Designing a minibinder for an Actinomycetes SnoaL-like domain-containing protein

Target, the SnoaL-like protein or a domain of it: MTDIHAQDLAARYIALWIEPDVESRRRAIQELWVEGGTHILQPPQEIREIAAGLGFDSTTLQAHGHDELDVRVTRSYERFVAPGQFTFRARGNAVRLHDIVKFDWEMVPVGGGEAVGSGLEVLVLDENGRITADYMFPGI

Starting binder: MEEEEEEEEEEITEDELKFIRKAISRVFRKNGSSDSKMPTYLPMLIFFLLEIAEKKGGPKKARKMIKYLYKELKKLEEEN

Structure prediction before any mutation:
Amino acid sequence: MTDIHAQDLAARYIALWIEPDVESRRRAIQELWVEGGTHILQPPQEIREIAAGLGFDSTTLQAHGHDELDVRVTRSYERFVAPGQFTFRARGNAVRLHDIVKFDWEMVPVGGGEAVGSGLEVLVLDENGRITADYMFPGI
Amino acid sequence: MEEEEEEEEEEITEDELKFIRKAISRVFRKNGSSDSKMPTYLPMLIFFLLEIAEKKGGPKKARKMIKYLYKELKKLEEEN
């Protein structure tokens, strides 16, 4: 079962991460998250193992507020999308339960083909449909 | 890791270099087709390790780790 409004949110959310224009990214962040909204991510297991071996006792990554969200999104865009080989898309399985929307996303070749990465997104919304907390679970 | 500015981003130790080299090789081998997946592993490693290292160990150490990652991946590509 899918929720058309949840799928619209998932599409708008992913569009932010593939948006090349700096000012457009900033506007999308301001439209998607409340002022104090967060993005909290758990790196893939392989990365967590590397970090632990280097002595890091916590690998959870947090961005708080629009400025830190902008940095997070910009770095992701530059690393994954700007080179021109890959992009992201929502998988079309967004559903809403109360104030939570969850969906899967994929990293895919620009010309098409099999996904080369994926993840789970869980968005907690306020009463106006803006994100208060975003939990990202990337996989390989 | 209380003070990023005073941490004096130390040199990457020999043990850290060996660990990073093993971790790259493990990720490379675990994901099967090494030639088709390498373009995605490097950006992933950089994105996550840079973020982790900056938050926990400081930006200079993070930059040194990223430089080392690039060197090791180039070596693995040349050896194939």

All structures and effects on binding described here come from a predictive model, and none from an experiment.

Round 1. In the binder's first helix, Phe19 rests against target Ile50, Gly53 and Leu54, and Val27 against target Glu46. What does Phe19Met/Val27Ile do? Prediction: the modelled interface is about as good as before, and the starting design remains the baseline. Neither new residue keeps a steady contact, and their helix neighbours lose target Ile50 and Leu54. New hydrogen bonds, from binder Tyr41 to target Glu46 and from binder Lys56 to the target's Thr60 backbone, may compensate.

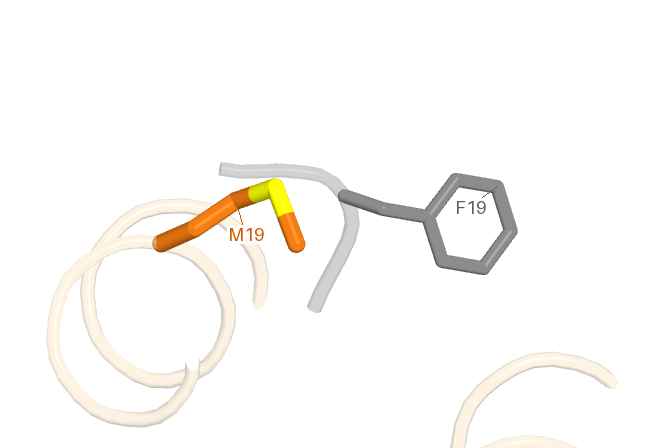
Phe19Met, old binder overlaid on the new pose, with the old side chain gray and the new orange; target residues, blue in close-ups, are too distant to appear. These views use one predicted model apiece and draw its polar contacts as dashes; only those that persist from model to model count as bonds in the text.

Round 2. Binder Pro43 touches target Phe80, binder Phe47 lies among target Arg72, Arg75, Ser76, Arg79 and Phe80, and binder Met65 meets target Leu54. How does Pro43Gln/Phe47Leu/Met65Gly fare? Prediction: the design is less likely to bind, by the model, which cannot place it reliably. Losing a ring beside the arginines, or loosening the third helix with glycine, could be responsible.

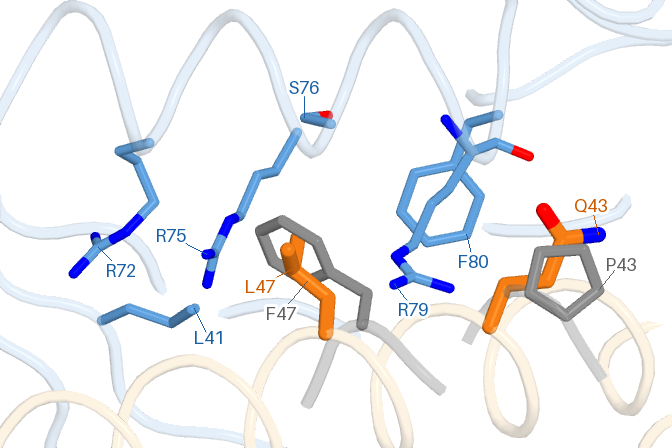
Phe47Leu and Pro43Gln, with target Leu41, Arg72, Arg75, Ser76, Arg79 and Phe80.

Round 3. The binder's Glu54 forms a salt bridge with target Arg75, while its Met65 touches target Leu54. What follows from Glu54Asp/Met65Phe? Prediction: expected binding is essentially unchanged, and the baseline stays. The shorter aspartate loses the bridge, phenylalanine keeps the leucine contact, and binder Pro59 reaches target Gly55 and Phe56. Gains and losses may cancel.

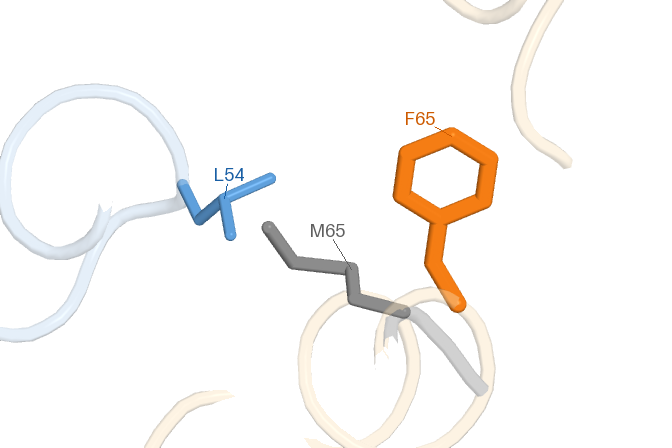
Met65Phe beside target Leu54, with the old binder overlaid on the new pose.

Round 4. In the second helix, binder Glu51 pairs with target Arg75 and touches Leu61, and binder Ile52 nestles against target Ala51, Phe56, Thr59 and Leu61. What comes of Glu51Phe/Ile52Val? Prediction: the modelled interface deteriorates, leaving no dependable pose. Removing a charge pair and shrinking a well-surrounded hydrophobic side chain are both plausible causes.

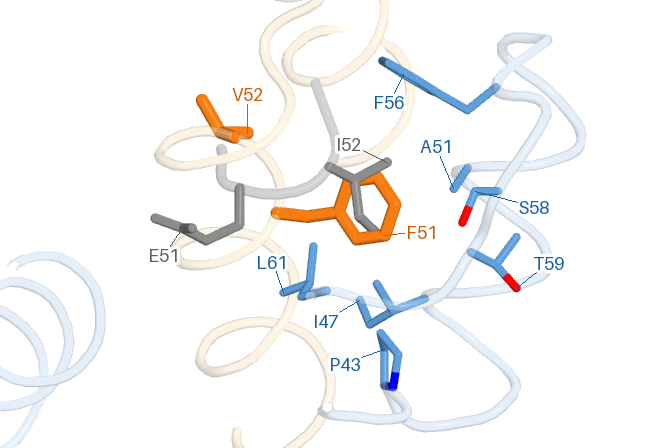
Glu51Phe/Ile52Val, with target residues including Ala51, Phe56, Thr59 and Leu61.

Round 5. Binder Met44 contacts target Phe80 and Ile140, and binder Lys56 leans on target Phe56. Where does Met44Ser/Lys56Ala lead? Prediction: the design is about as likely to bind, by the model, and is not adopted. Ser44 only grazes target Arg75, and Ala56 has no steady partner. The binder sits differently, so this says little about either residue's value in the original pose.

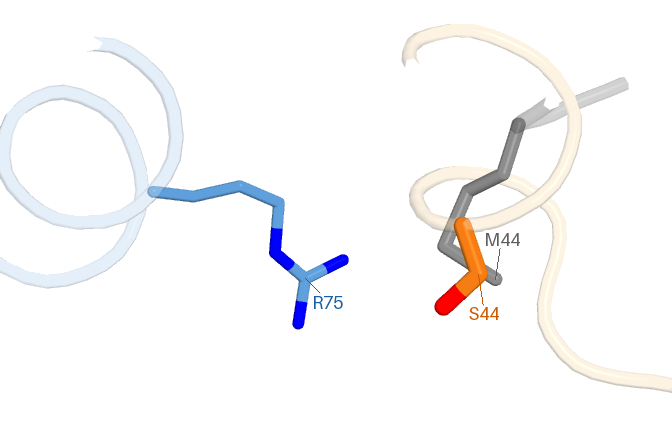
Met44Ser near target Arg75, with the old binder superimposed on the new pose.

Round 6. Pro39, early in the binder's second helix, lies against target Phe86. What is the effect of Pro39Ser? Prediction: modelled binding holds level, so the baseline keeps proline. Serine just brushes the phenylalanine. Further along, binder Lys55 meets target Leu61 and binder Lys56 hydrogen-bonds to the target's Thr60 backbone, without evident net benefit.

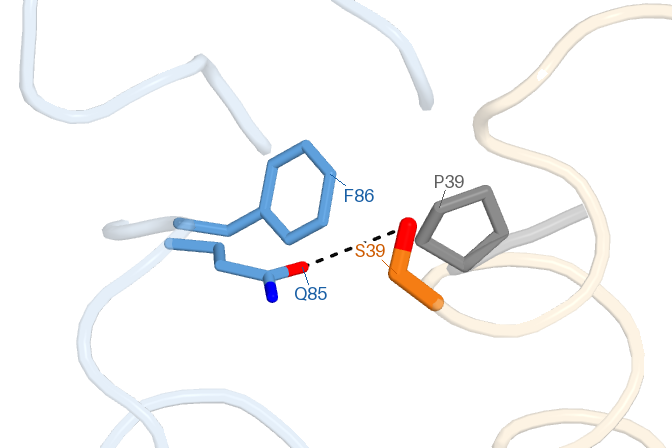
Pro39Ser, with target Gln85 and Phe86.

Round 7. Binder Lys30 and Glu51 form salt bridges with target Glu46 and Arg75 respectively, and binder Phe47 lies along the target's arginine-rich helix. How does the design respond to Lys30Ala/Phe47Asn/Glu51Asp? Prediction: it is expected to bind more weakly, and its placement becomes uncertain. Deleting one charge, shortening another charged side chain and removing a ring may each contribute.

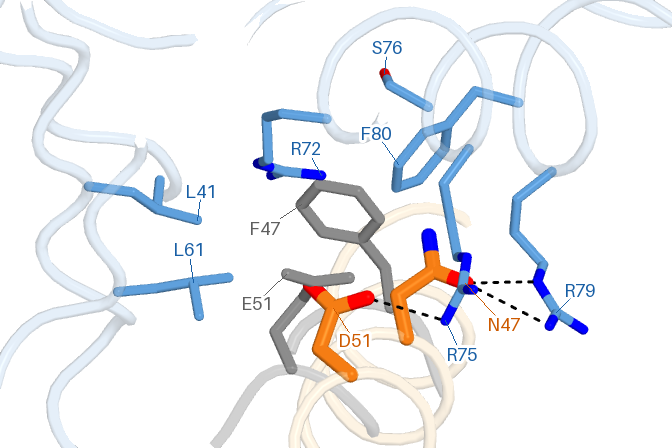
Phe47Asn and Glu51Asp, with target residues including Leu61, Arg72, Arg75, Arg79 and Phe80.

Round 8. Binder Leu49 touches target Ile47 and Ile50, while binder Glu51 engages target Leu61 and Arg75. What happens with Leu49Phe/Glu51Val? Prediction: binding is less likely, by the model, and no trustworthy pose emerges. Each design so far that replaces Glu51 has suffered, suggesting that its charge and reach matter. It never changes alone, however, and here the bulkier phenylalanine could also fit poorly.

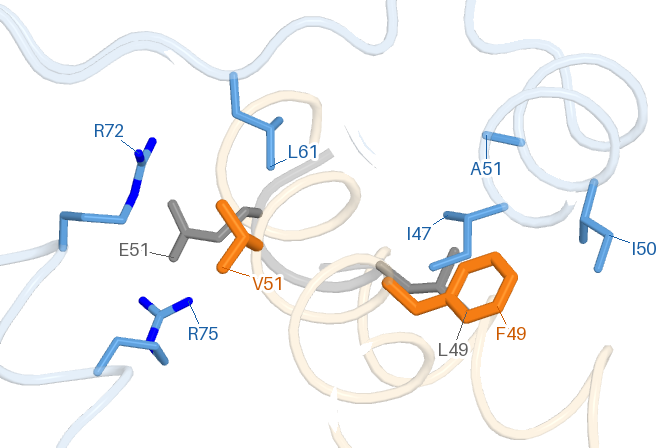
Leu49Phe/Glu51Val, with target Ile47, Ile50, Ala51, Leu61, Arg72 and Arg75.

Round 9. Binder Pro39 still rests on target Phe86. What does Pro39Ala do? Prediction: the modelled interface improves, and this design becomes the baseline. Alanine itself makes no steady contact. Binder Lys56 gains hydrogen bonds to target Ser58 and the Thr60 backbone, and binder Ala62 reaches target Leu54, while the first helix gives up some packing. Since serine brought no gain, removing proline seems insufficient; alanine's strong preference for helices may help seat the second helix.

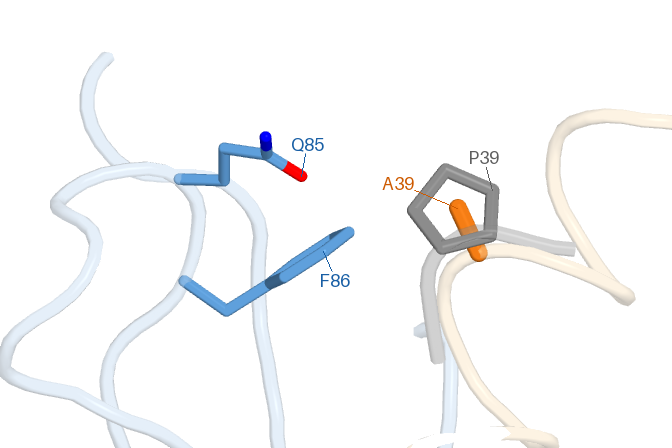
Pro39Ala, with target Gln85 and Phe86.

Round 10. Binder Phe47 now touches target Arg75, Ser76, Arg79 and Phe80, and binder Phe48 sits among target Leu41, Pro43, Pro44, Ile47 and Pro138. Binder Lys56 contacts target Phe56 and hydrogen-bonds to Ser58 and the Thr60 backbone. How does Phe47His/Phe48Tyr/Lys56Tyr fare? Prediction: the design is expected to bind more tightly, and all three substitutions join the baseline. His47 hydrogen-bonds to target Arg79, and Tyr48 stays in its pocket, exchanging target Pro138 for Leu61. Tyr56 spreads over target Phe56, Ser58, Thr59 and Thr60, keeping the backbone bond. Rings with polar groups may suit these partly polar surfaces, though no single substitution can take the credit.

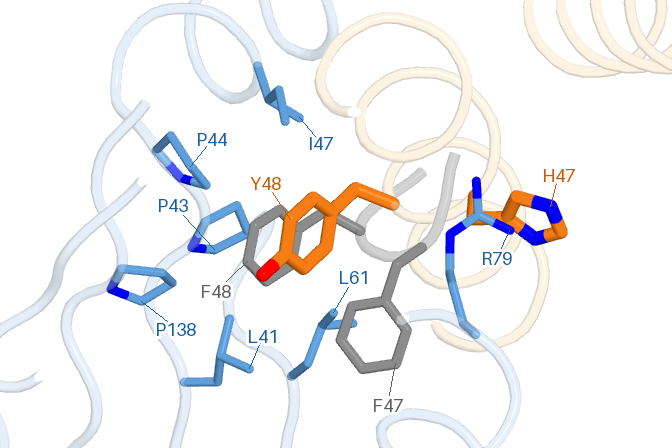
Phe48Tyr and Phe47His, with target Leu41, Pro43, Pro44, Ile47, Leu61, Arg79 and Pro138.

Round 11. Ala23, in the binder's first helix, touches target Ile50. What follows from Ala23Val? Prediction: the design is less likely to bind, by the model, so alanine stays. Although larger, valine holds no steady contact with the target. Its branching close to the backbone may suit this helix, or its approach to the target, less well.

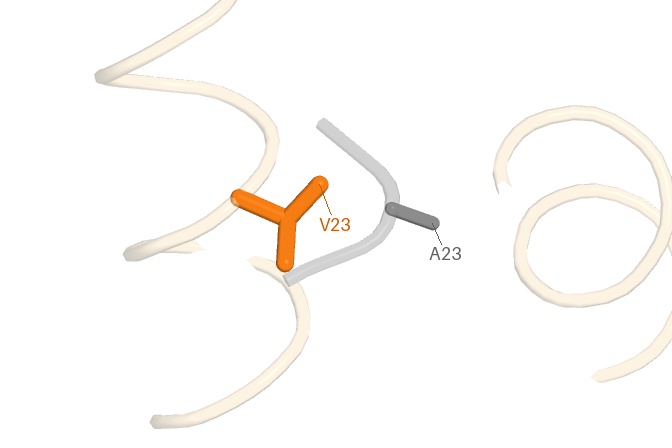
Ala23Val, with the old binder overlaid on the new pose and no target residue near enough to draw.

Round 12. Binder Lys30 lies against target Glu46, and binder Tyr41 touches target Ile140 while hydrogen-bonding to the target's Val116 backbone. What comes of Lys30Arg/Tyr41Phe? Prediction: the modelled interface improves, and the pair enters the baseline. Arg30 forms a salt bridge with target Glu49, and Phe41, lacking the hydroxyl, settles against target Ile47 and Ile140. The charge pair, the hydrophobic fit or both could outweigh the lost hydrogen bond.

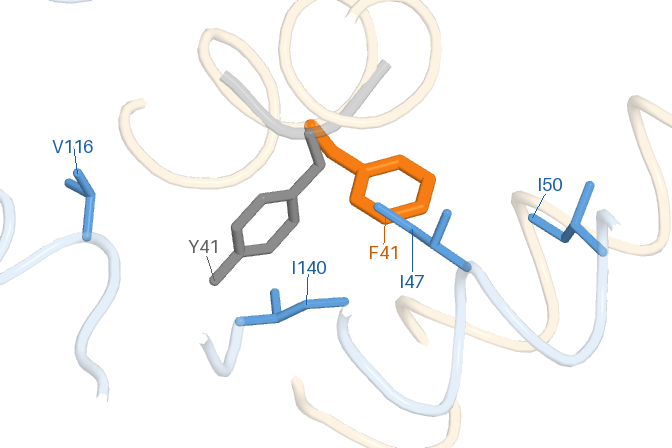
Tyr41Phe, with target Ile47, Ile50, Val116 and Ile140.

Round 13. Binder Leu50 makes only glancing contact with target Arg79. Where does Leu50Tyr lead? Prediction: weaker binding is expected, and the baseline stands. Tyrosine finds no lasting partner, while binder Ser36 and Tyr48 lose target Val116 and Pro138 respectively. The added bulk may shift the binder without offering anything in return.

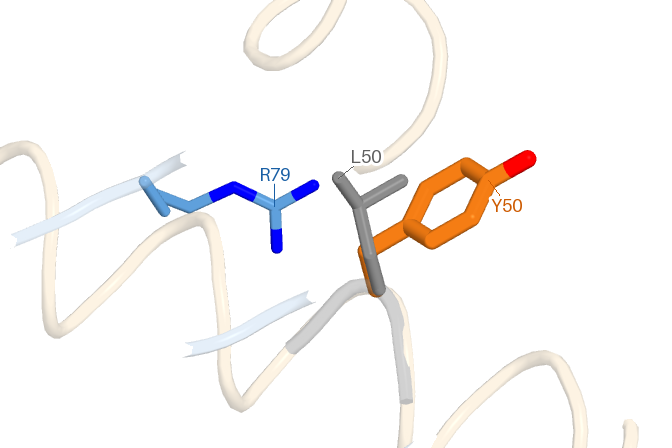
Leu50Tyr, with target Arg79.

Round 14. Binder Glu16 has no steady partner, binder Ala23 touches target Ile50, and binder Pro43 skims target Phe80. What is the effect of Glu16Gln/Ala23Val/Pro43Thr? Prediction: the modelled interface deteriorates. Yet Gln16 hydrogen-bonds to the target's Gly53 backbone, Val23 meets target Glu46 and Ile50, and Thr43 reaches target Arg79 and Phe80. The losses may matter more: binder Arg30 gives up its bridge to target Glu49, and binder Asn31 its hydrogen bond to target Glu46.

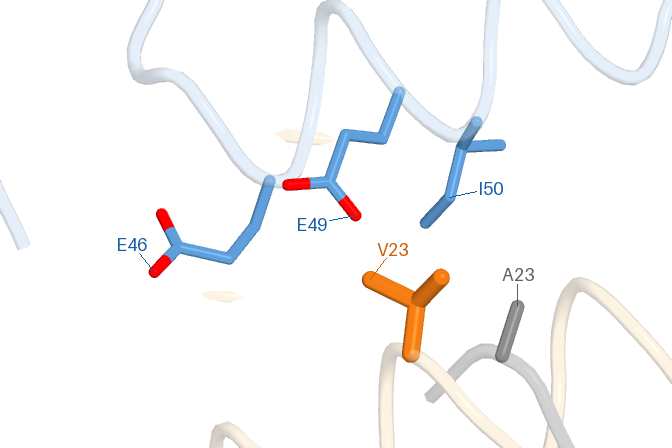
Ala23Val, with target Glu46, Glu49 and Ile50.

Round 15. Binder Tyr56 covers target Phe56, Ser58 and Thr59 and hydrogen-bonds to the Thr60 backbone. What happens with Tyr56Leu? Prediction: the design is modelled to bind more weakly, so tyrosine is retained. Leucine touches only target Ser58, and binder Ile66 also loses target Phe56. Leucine has neither the broad ring nor a hydrogen-bonding group, which probably explains the difference in this pose.

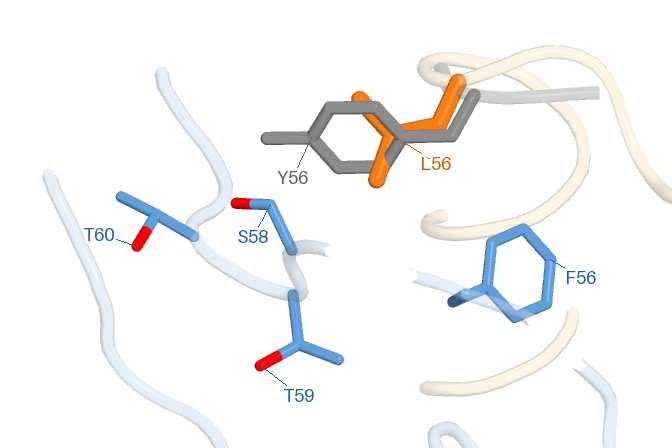
Tyr56Leu, with target Phe56, Ser58, Thr59 and Thr60.

Round 16. Binder Arg26 has no consistent target contact, and binder Lys55 only brushes target Thr60, Leu61 and Gln62. How does Arg26Asn/Lys55Phe fare? Prediction: binding is about equally likely, by the model, and the baseline is unchanged. Asn26 remains unengaged, while Phe55 lies against target Leu61 and Gln62. Both positions may be too peripheral to count for much.

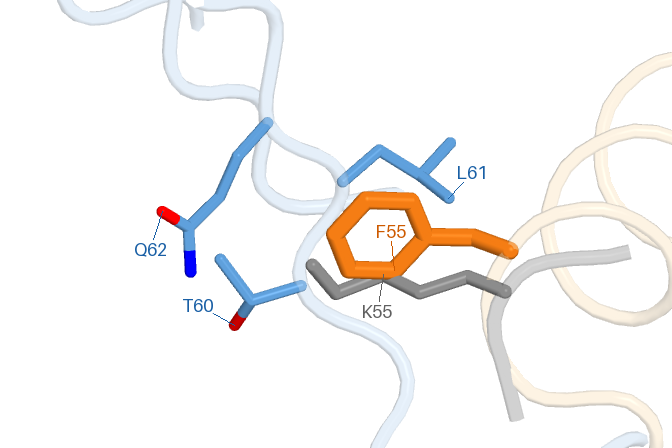
Lys55Phe, with target Thr60, Leu61 and Gln62.

Round 17. Binder Ala23 still touches target Ile50. What does Ala23Val alone do in the baseline carrying Arg30 and Phe41? Prediction: the design is far less likely to bind, by the model. Valine keeps the isoleucine contact, but binder Asn31 loses its hydrogen bond to target Glu46, and binder Ser36 and Tyr48 part from target Val116 and Pro138. A displaced first helix is plausible, although the contacts do not fully explain so large a drop.

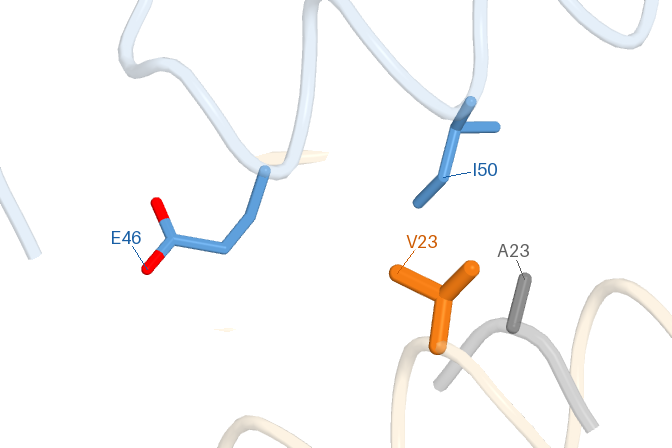
Ala23Val, with target Glu46 and Ile50.

Round 18. With binder Ala23 against target Ile50, and binder Lys55 grazing target Thr60, Leu61 and Gln62, what comes of Ala23Val/Lys55Met? Prediction: the modelled interface deteriorates sharply. Val23 keeps target Ile50, and Met55 rests on target Leu61 and Gln62. Binder Arg30 switches from target Glu49 to Glu46, binder Arg26 takes over Glu49, and binder Asn31 loses its hydrogen bond. Valine is the likely cause, since it produces a large drop alone.

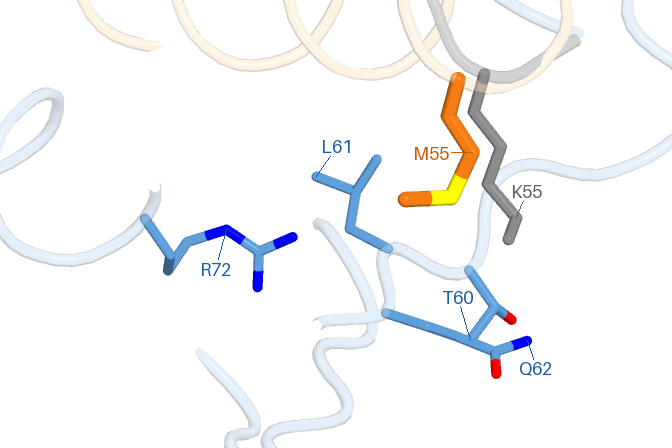
Lys55Met, with target Thr60, Leu61, Gln62 and Arg72.

The best design overall is the baseline from round 12, carrying Lys30Arg/Pro39Ala/Tyr41Phe/Phe47His/Phe48Tyr/Lys56Tyr. By the model, it is far more likely to bind than the starting design, and its interface is predicted with confidence.

Final binder: MEEEEEEEEEEITEDELKFIRKAISRVFRRNGSSDSKMATFLPMLIHYLLEIAEKYGGPKKARKMIKYLYKELKKLEEEN

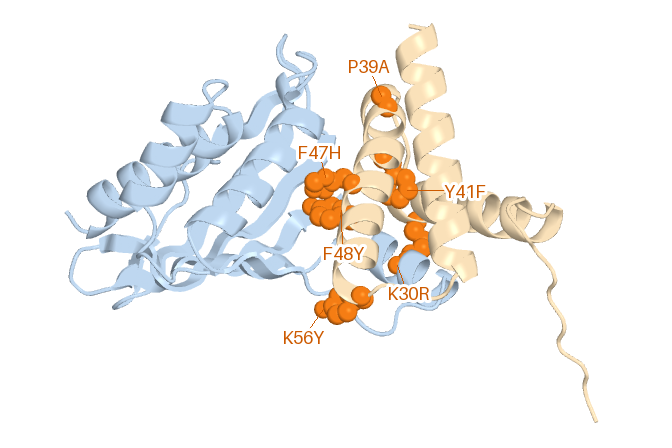
The whole final complex, with the target pale blue, the binder pale orange and side chains that differ from the start as orange spheres.

What does this target want from a binder? The predictions favor an interface carried by the binder's second helix: aromatic rings at 41 and 48 beside target Ile47, hydrophobic Leu45, Leu49 and Ile52, and helix-friendly alanine at 39. At binder position 56 they prefer tyrosine to leucine, apparently for its fit on target Phe56 and its bond to the Thr60 backbone. Facing the target's arginines, they favor a flat ring at binder position 47 and glutamate at 51. The evidence for 41, 47, 48 and 51 comes only from combined substitutions.

In the binder's first helix, the favored arrangement has small Ala23 against target Ile50, with Arg30 and Asn31 engaging target Glu49 and Glu46. The predictions argue against valine at binder position 23 and tyrosine at 50, and against assuming that a larger side chain or an extra contact makes a better interface.